# Minibinder swaps against an Eggerthellaceae minor capsid protein

The target is a minor capsid protein from Eggerthellaceae, possibly just one domain of it.

Target sequence: MIPPIPISVRTSSIRVRKPVESDFGGEYGEPETIENVRFEGVSAMVRDEYRLVDGAKGLLWVDATSKGAFAIPEGSLVSVDGGEWLTAASVAPFKGFGTRIHHWEIQLS

Starting binder: QLSDFLKLLKEFLAEISFNFSDPSEEARKIRKELITWLRAIIKEFQQEQESNDEEQMQQDFKPFIFFARLLRRAAKKDKKQ

Predicted complex (target, then binder):
């Protein structure tokens, strides 16, 4: 089994507001906190490895062992370390060799 | 190639094990966690070498290789080389 991403490099926390069904659209639930995540801004190294969406501000890793972790729905609002609210424009689960999710890779824009 | 990925990880493990001096206790903690993590990844990779789909194994490991490179950059925050 592939070990969790080392906690020493998961130095951020996020607040997440999931989209909720509404007549007007654009409504979100109460913020939920996920701790022990990694946010990496757009850099040459990130661009080399990932096809980023237009306007991406960076890539977020949420380990399955991150405190409060859940499968963040695409379209959720996400604030990293109290920063501006960004959109989870892409959410990719990664399982490695098993059937359980090891982590999510999320593009924030 | 599969062997190329394993070689890269082993070389990185050797680099951070022997060619690294720690400028702070936090840097020391990161290096120790990275060594432990890389050893575990290499073990999992070797156990999966009997997989009948080498291309799928490379795709499954690609994010971890990227993350190992990210951790190497973080572990070298002080100028060392």
């Amino acid at each position: 089994m592939i070990p969790p991403i080392p906690i020493s490099v998961r130095t951020s926390s996020i607040r997440v507001r999931k989209p909720v069904e509404s007549d007007f659209g654009g409504e979100y639930g109460e913020p939920e906190t996920i701790e022990n995540v990694r946010f990496e801004g757009v850099s040459a190294m990130v661009r080399d490895e990932y096809r980023l969406v237009d306007g991406a501000k960076g890539l977020l890793w949420v380990d399955a062992t991150s405190k409060g972790a859940f499968a963040i729905p695409e379209g959720s609002l996400v604030s990293v370390d109290g920063g501006e609210w960004l959109t989870a424009a892409s959410v990719a689960p990664f399982k490695g060799f098993g059937t359980r999710i090891h982590h999510w890779e999320i593009q924030l824009s | 190639q599969l062997s190329d990925f394993l070689k890269l990880l082993k070389e990185f493990l050797a680099e951070i094990s022997f060619n690294f001096s720690d400028p702070s206790e936090e840097a020391r903690k990161i290096r120790k966690e990275l060594i432990t993590w890389l050893r575990a990844i290499i073990k999992e990779f070797q156990q999966e070498q009997e997989s009948n789909d080498e291309e799928q194994m490379q795709q499954d490991f690609k994010p971890f290789i990227f993350f190992a490179r990210l951790l190497r950059r973080a572990a070298k925050k002080d100028k060392k080389q």

All structures and outcomes here are model predictions rather than experimental results.

## Round 1: L70→I

Binder L70, in helix 3, rests against target E40 and M45. The L70→I variant is predicted to keep the affinity of the starting binder. Isoleucine holds those contacts and also reaches target W61, but a hydrophobic residue of the same size probably does much the same job. The parent sequence stays unchanged.

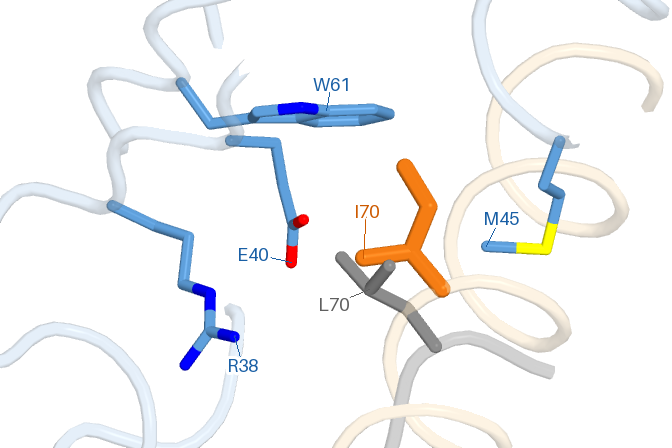
L70→I near target R38, E40, M45 and W61, with the old side chain in gray, the new one in orange and target residues in blue. Here and below, any dashes link polar atoms that lie close in one sampled model; a bond that most other predictions lack is treated as absent in the text.

## Round 2: K62→N and F67→W

In helix 3, K62 just grazes target E49, while F67 lies against target I5 and R38. Checked in silico, the pair looks like a downgrade. The variant has no reliable bound arrangement, so there are no new contacts to read. Tryptophan may be too bulky, or asparagine may weaken the helix. Neither swap is kept.

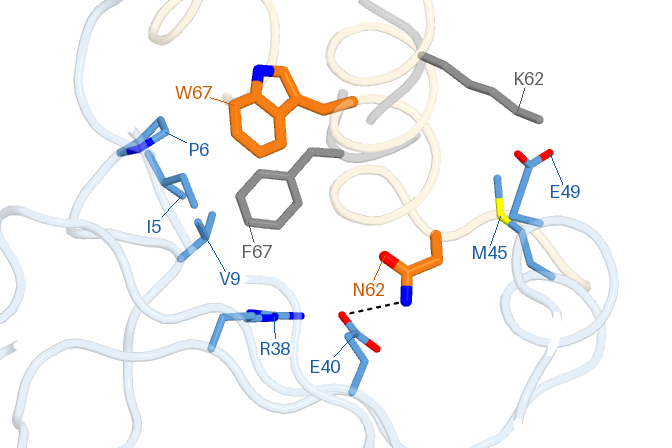
F67→W and K62→N with target I5, P6, V9, R38, E40, M45 and E49.

## Round 3: M57→L and R73→K

Binder M57 touches target F97, and R73, farther along helix 3, touches target M45. These swaps appear to have no real effect on predicted binding. Each new residue keeps its partner, as you might expect when hydrophobic replaces hydrophobic and positive replaces positive. The parent sequence stands.

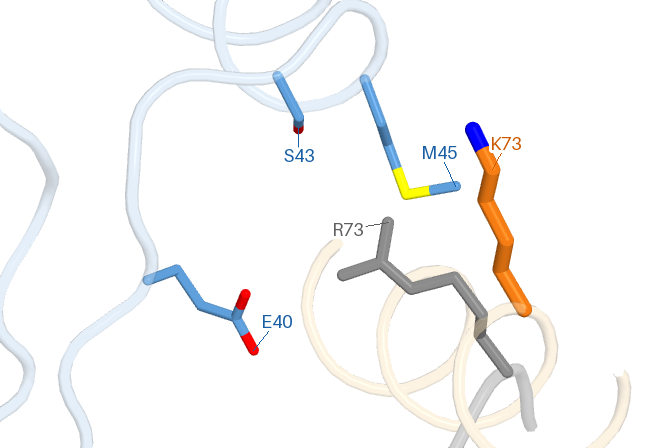
R73→K beside target E40, S43 and M45.

## Round 4: K62→L

K62, with its faint contact to target E49, now changes alone. With K62→L in place, the binder appears to match the parent sequence in the model. Leucine finds no stable partner, and binder F66 loses contact with target M45, V46 and W61. The lysine's charge seems dispensable, but the swap is not adopted.

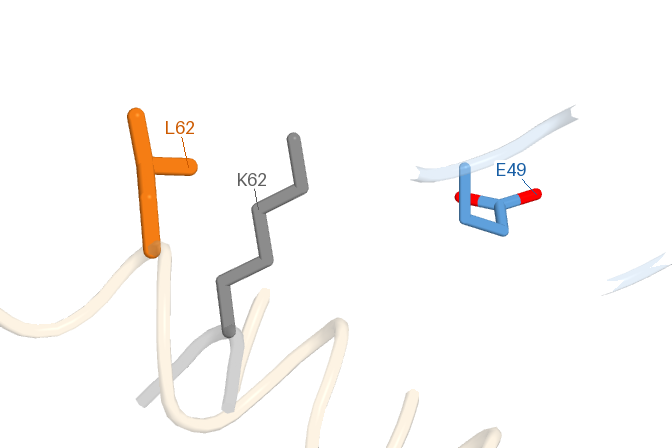
K62→L near target E49.

## Round 5: D60→E

D60, in helix 3, sits against G96 and F97 in a target loop. Once D60→E is made, the predicted interaction is greatly strengthened. Glutamate touches the same residues, and binder F67 picks up target V9, which hardly explains so large a gain. Glutamate's extra reach and greater preference for helices may help. This becomes the parent sequence.

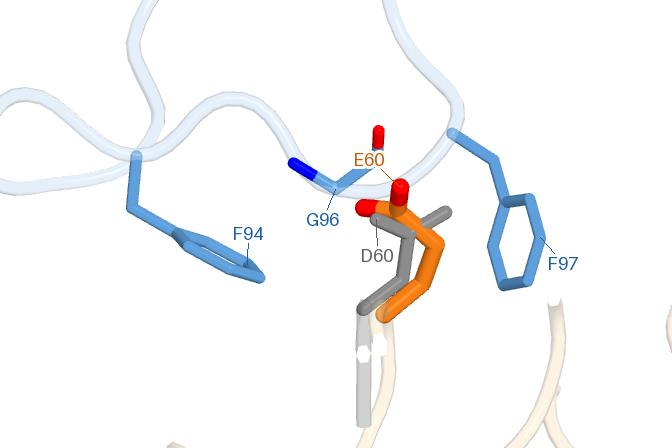
D60→E with target F94, G96 and F97.

## Round 6: E33→D

E33, in helix 2, hydrogen-bonds to target S8, including its backbone. Under E33→D, the modelled interface becomes neither stronger nor weaker. Aspartate gives up the backbone bond but still hydrogen-bonds to S8 and nestles against it, which seems to suffice. The parent sequence keeps E33.

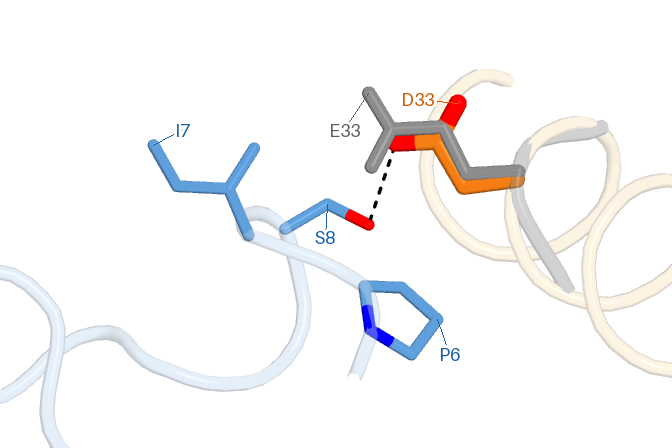
E33→D alongside target P6, I7 and S8.

## Round 7: E60→F, P63→F and F66→Y

All of these lie in helix 3. E60 touches target G96 and F97, P63 touches target F94, and F66 covers target M45, V46, E49, Y50 and W61. The triple variant is predicted to gain affinity, and it becomes the parent sequence.

The binder shifts on the target. F60 now meets target I2 and F94. F63 contacts target I5, H102 and H103, and its backbone hydrogen-bonds to target Y50. Y66 hydrogen-bonds to target R38 and E40 while lying against E40, M45 and W61. Added aromatic surface, a hydroxyl suited to charged neighbors and removal of a mid-helix proline could all contribute, so no single swap gets the credit.

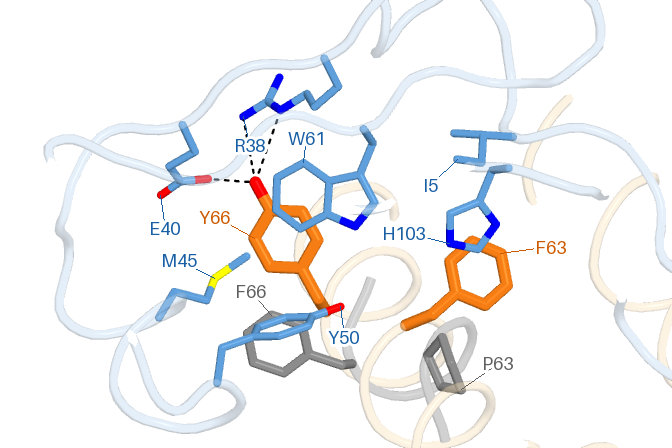
F66→Y and P63→F among target I5, R38, E40, M45, Y50, W61 and H103.

## Round 8: E33→D, W37→F and M57→L

In helix 2, E33 touches target P6 and hydrogen-bonds to S8, while W37 lies on target P3 and P6 and hydrogen-bonds to the P4 backbone. M57 touches target F97. Computationally, this set looks like a wash. D33 keeps its contacts, and L57 drifts off F97. F37 cannot donate the hydrogen bond but spreads across target P3 through P6, which may compensate. Nothing carries forward.

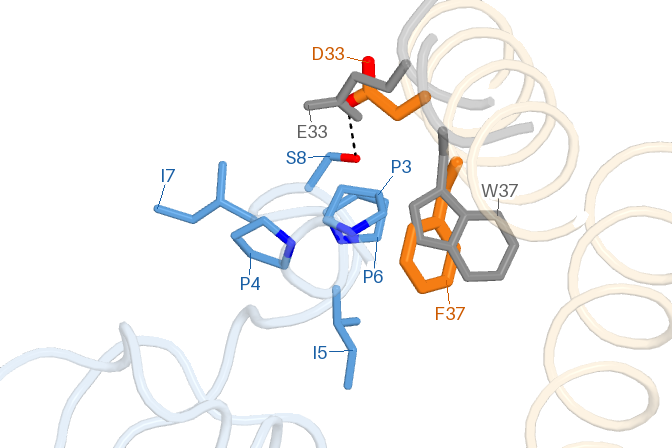
W37→F and E33→D along target P3 through S8.

## Round 9: A40→I and I65→M

Binder A40, in helix 2, touches target P3, and I65, in helix 3, touches target E49. The swaps appear to leave predicted binding about where it was. I40 still meets only P3, and M65 scarcely reaches E49. Extra bulk at position 40 apparently finds little more to cover. The parent sequence is retained.

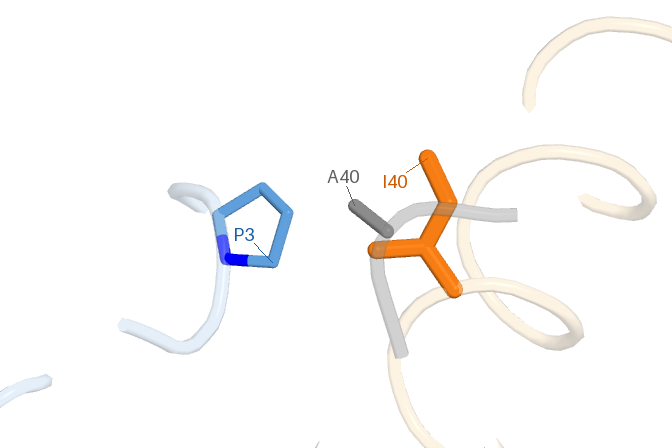
A40→I next to target P3.

## Round 10: W37→F and L71→M

W37 lies on target P3 and P6 and bonds to the P4 backbone, while L71, in helix 3, contacts target P6 and V9. With both swaps in place, the binder is predicted to underperform the parent sequence. F37 behaves as in round 8, but M71 holds no lasting contact. Since W37→F was tolerated there, suspicion falls on losing the leucine, although the accompanying swaps differ. Both are dropped.

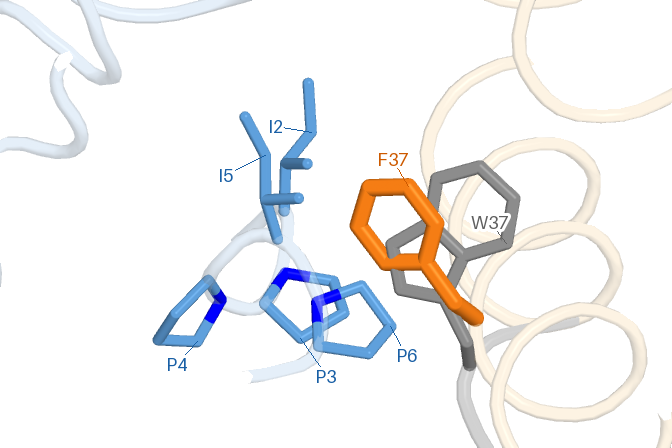
W37→F beside target I2 through P6.

## Round 11: I41→L, M57→F and L70→V

I41, in helix 2, touches target P3, M57 touches target F97, and L70 now sits against target V9 and R38. Once these swaps are made, the modelled interaction is undermined. L41 keeps P3, but F57 has no consistent partner, and V70 only brushes target R38 and M45. Valine may be too short to fill the leucine's place, though its effect is not isolated. The parent sequence stays.

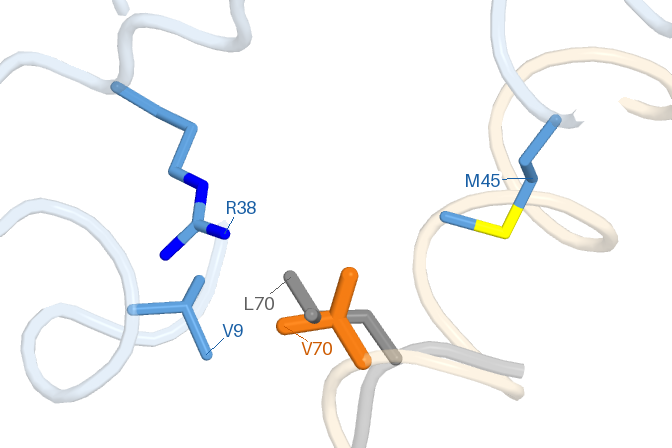
L70→V with target V9, R38 and M45.

## Round 12: F60→Q and F63→W

F60 contacts target I2 and F94. F63 contacts target I5, H102 and H103, with a backbone bond to target Y50. Under these swaps, the interface is expected to become weaker. Q60 keeps F94 but loses I2. W63 keeps the old contacts and adds F94, while binder Q59 loses target F94 and E105. Reduced hydrophobic cover at 60 or crowding at 63 could be responsible. Neither is kept.

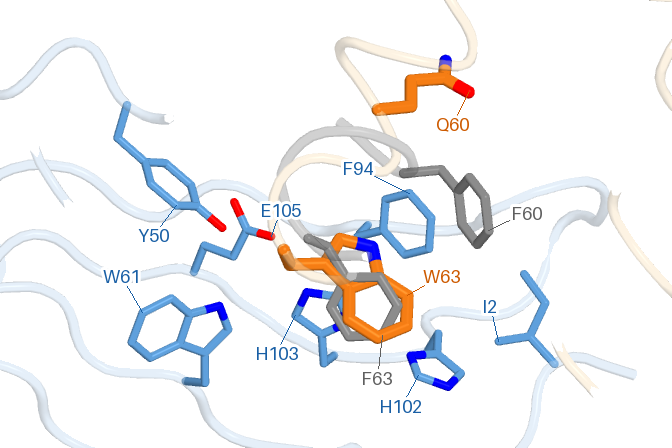
F63→W and F60→Q amid target I2, Y50, W61, F94, H102, H103 and E105.

## Round 13: L70→D

L70, against target V9 and R38, changes by itself. The L70→D variant is predicted to lose a great deal of affinity. Aspartate forms a salt bridge with R38, but it loses V9 and sits close to the negative charge of target E40. Repulsion and lost hydrophobic contact probably outweigh the bridge, so check all the neighbors before adding a charge. L70 stays.

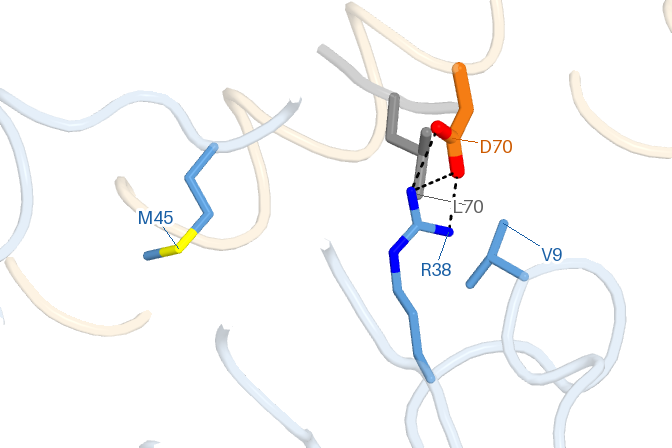
L70→D near target V9, R38 and M45.

## Round 14: Y66→F and L70→M

Y66 hydrogen-bonds to target R38 and E40 and lies against E40, M45 and W61, while L70 contacts target V9 and R38. In silico, this pair looks like a major downgrade. M70 keeps the leucine's partners, whereas F66 retains only W61. Losing the tyrosine hydroxyl and its hydrogen bonds is the likeliest cause, although methionine may contribute. The parent sequence is unchanged.

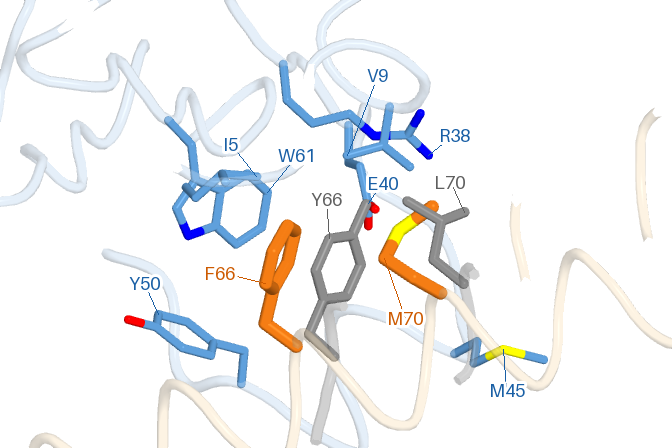
Y66→F and L70→M with target I5, V9, R38, E40, M45, Y50 and W61.

## Round 15: E33→K, F45→L and R69→F

E33 touches target P6 and hydrogen-bonds to S8. Binder F45, in helix 2, contacts target F97. R69, in helix 3, lies against target M45 and forms a salt bridge with target E49. Together, the swaps appear to impair predicted binding severely. L45 keeps F97 and F69 keeps M45, but the salt bridge is gone, and K33 only skims P6 and S8. Either lost polar interaction could account for the drop. All are discarded.

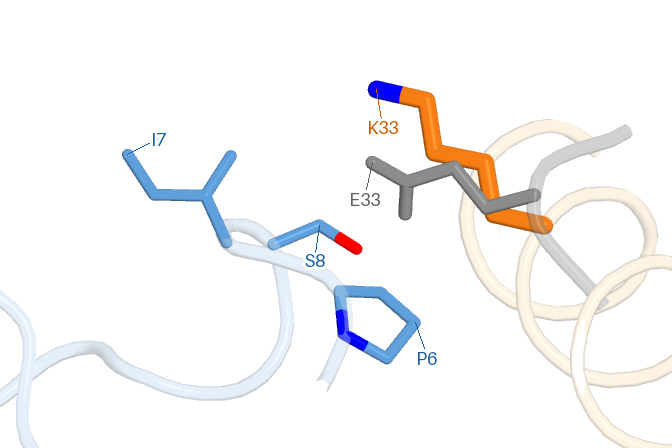
E33→K beside target P6, I7 and S8.

## Round 16: M57→F

M57, which touches target F97, changes alone this time. With M57→F in place, the binder is expected to match the parent sequence. The new ring makes only glancing contact with F97, so this contact probably matters little. That also points to the other swaps as the cause of the loss in round 11. M57 is retained.

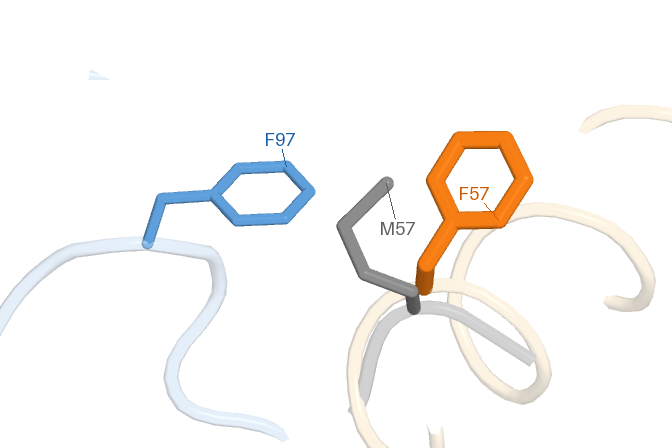
M57→F near target F97.

## Round 17: F61→Y and K62→A

In helix 3, binder F61 has no regular target partner, and K62 rests against target E49 and Y50. Once both swaps are made, the computed interaction is strengthened. Y61 still has no partner and A62 keeps the same ones, so their contacts don't explain the gain. Elsewhere, binder L2 reaches target F97, L34 reaches target V9, and W37 bonds to the target P3 backbone, while some other contacts lapse. Small, helix-friendly alanine may let the binder settle better, or tyrosine may act indirectly. This becomes the parent sequence.

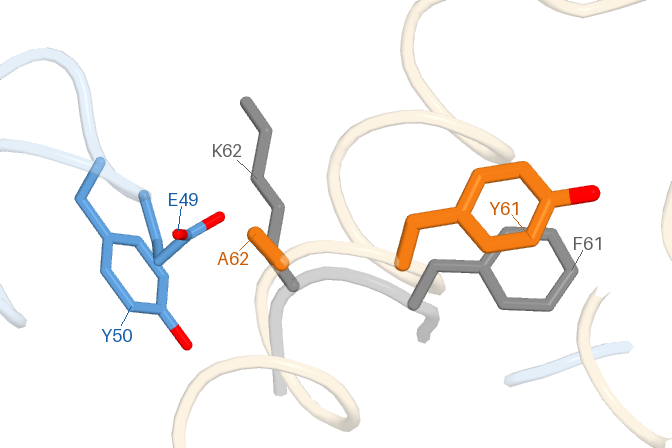
K62→A and F61→Y with target E49 and Y50.

## Round 18: E44→P and S51→N

E44, in helix 2, hydrogen-bonds to the backbone of target M1 and lies against M1 and I2. S51, in a binder loop, is just within reach of target F97. Under these swaps, the predicted interface becomes weaker. P44 touches I2 and F97 but loses M1, and N51 has no persistent contact. Proline removes the hydrogen bond and probably distorts the helix, making it the stronger suspect. Neither swap is kept.

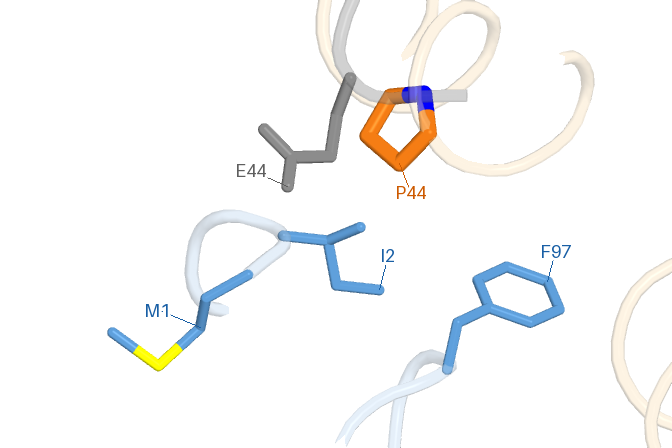
E44→P with target M1, I2 and F97.

## Round 19: E48→N and Q58→R

Binder E48, in the loop after helix 2, touches target F97, while Q58, in helix 3, makes no stable target contact. This variant is predicted to lose affinity. N48 still touches F97 and R58 has no partner, so the cause is unclear. An indirect effect is plausible, since binder L2 loses target F97, F45 loses target I2, and Q59 loses its hydrogen bond to target E105. The parent sequence stands.

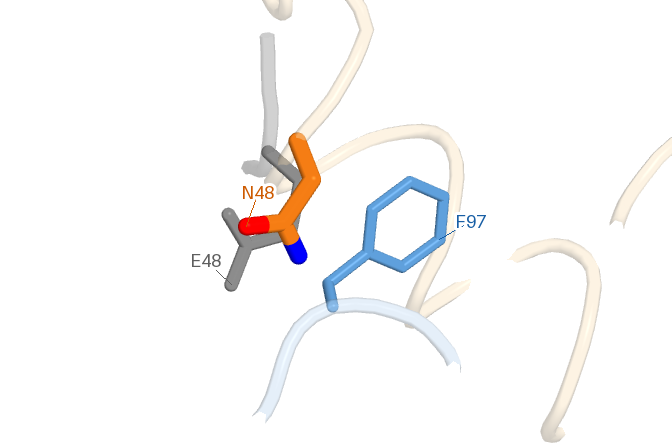
E48→N beside target F97.

## What this target wants from a binder

The best design comes from round 17 and carries D60→F (by way of glutamate), F61→Y, K62→A, P63→F and F66→Y. Its modelled interface is confident, and it is predicted to bind far better than the starting binder.

Final binder: QLSDFLKLLKEFLAEISFNFSDPSEEARKIRKELITWLRAIIKEFQQEQESNDEEQMQQFYAFFIYFARLLRRAAKKDKKQ

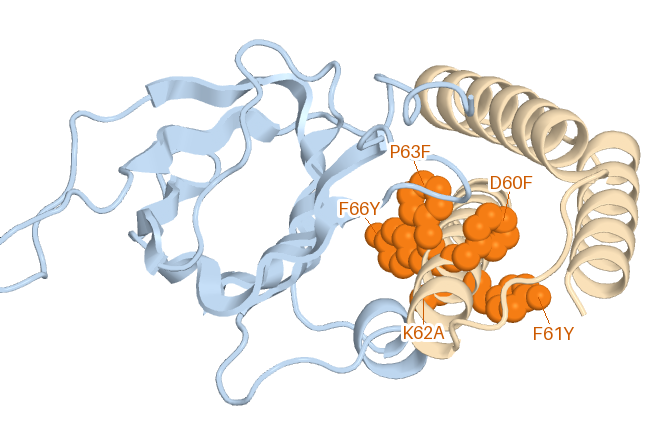
The final complex, with the target in pale blue, the binder in pale orange and side chains that differ from the start as orange spheres.

The predictions favor an aromatic face on helix 3: F60 against target F94 and F97, F63 against target I5, F94 and H103, and F67 against target I5, R38 and W61. Position 66 seems to want tyrosine, whose hydroxyl can bond to target R38 and E40. Position 70 favors a leucine-sized hydrophobic residue by target V9 and R38, and R69 supplies a positive charge for target D48 and E49. Alanine at 62 and tyrosine at 61 are favored as a pair.

On helix 2, the models favor an aromatic residue at 37 over target P3 through P6, an acidic residue at 33 for target S8, and E44 bonding to the target M1 backbone. Positions 40, 57 and 65 look tolerant of the hydrophobic swaps tried.

The clearest thing to avoid is aspartate at 70, next to target E40. With less certainty, because these came with other swaps, the predictions also disfavor removing the Y66 hydroxyl or the R69 charge, reversing the charge at 33, shortening 70 to valine, replacing L71, putting tryptophan at 63 or 67, and placing proline in helix 2.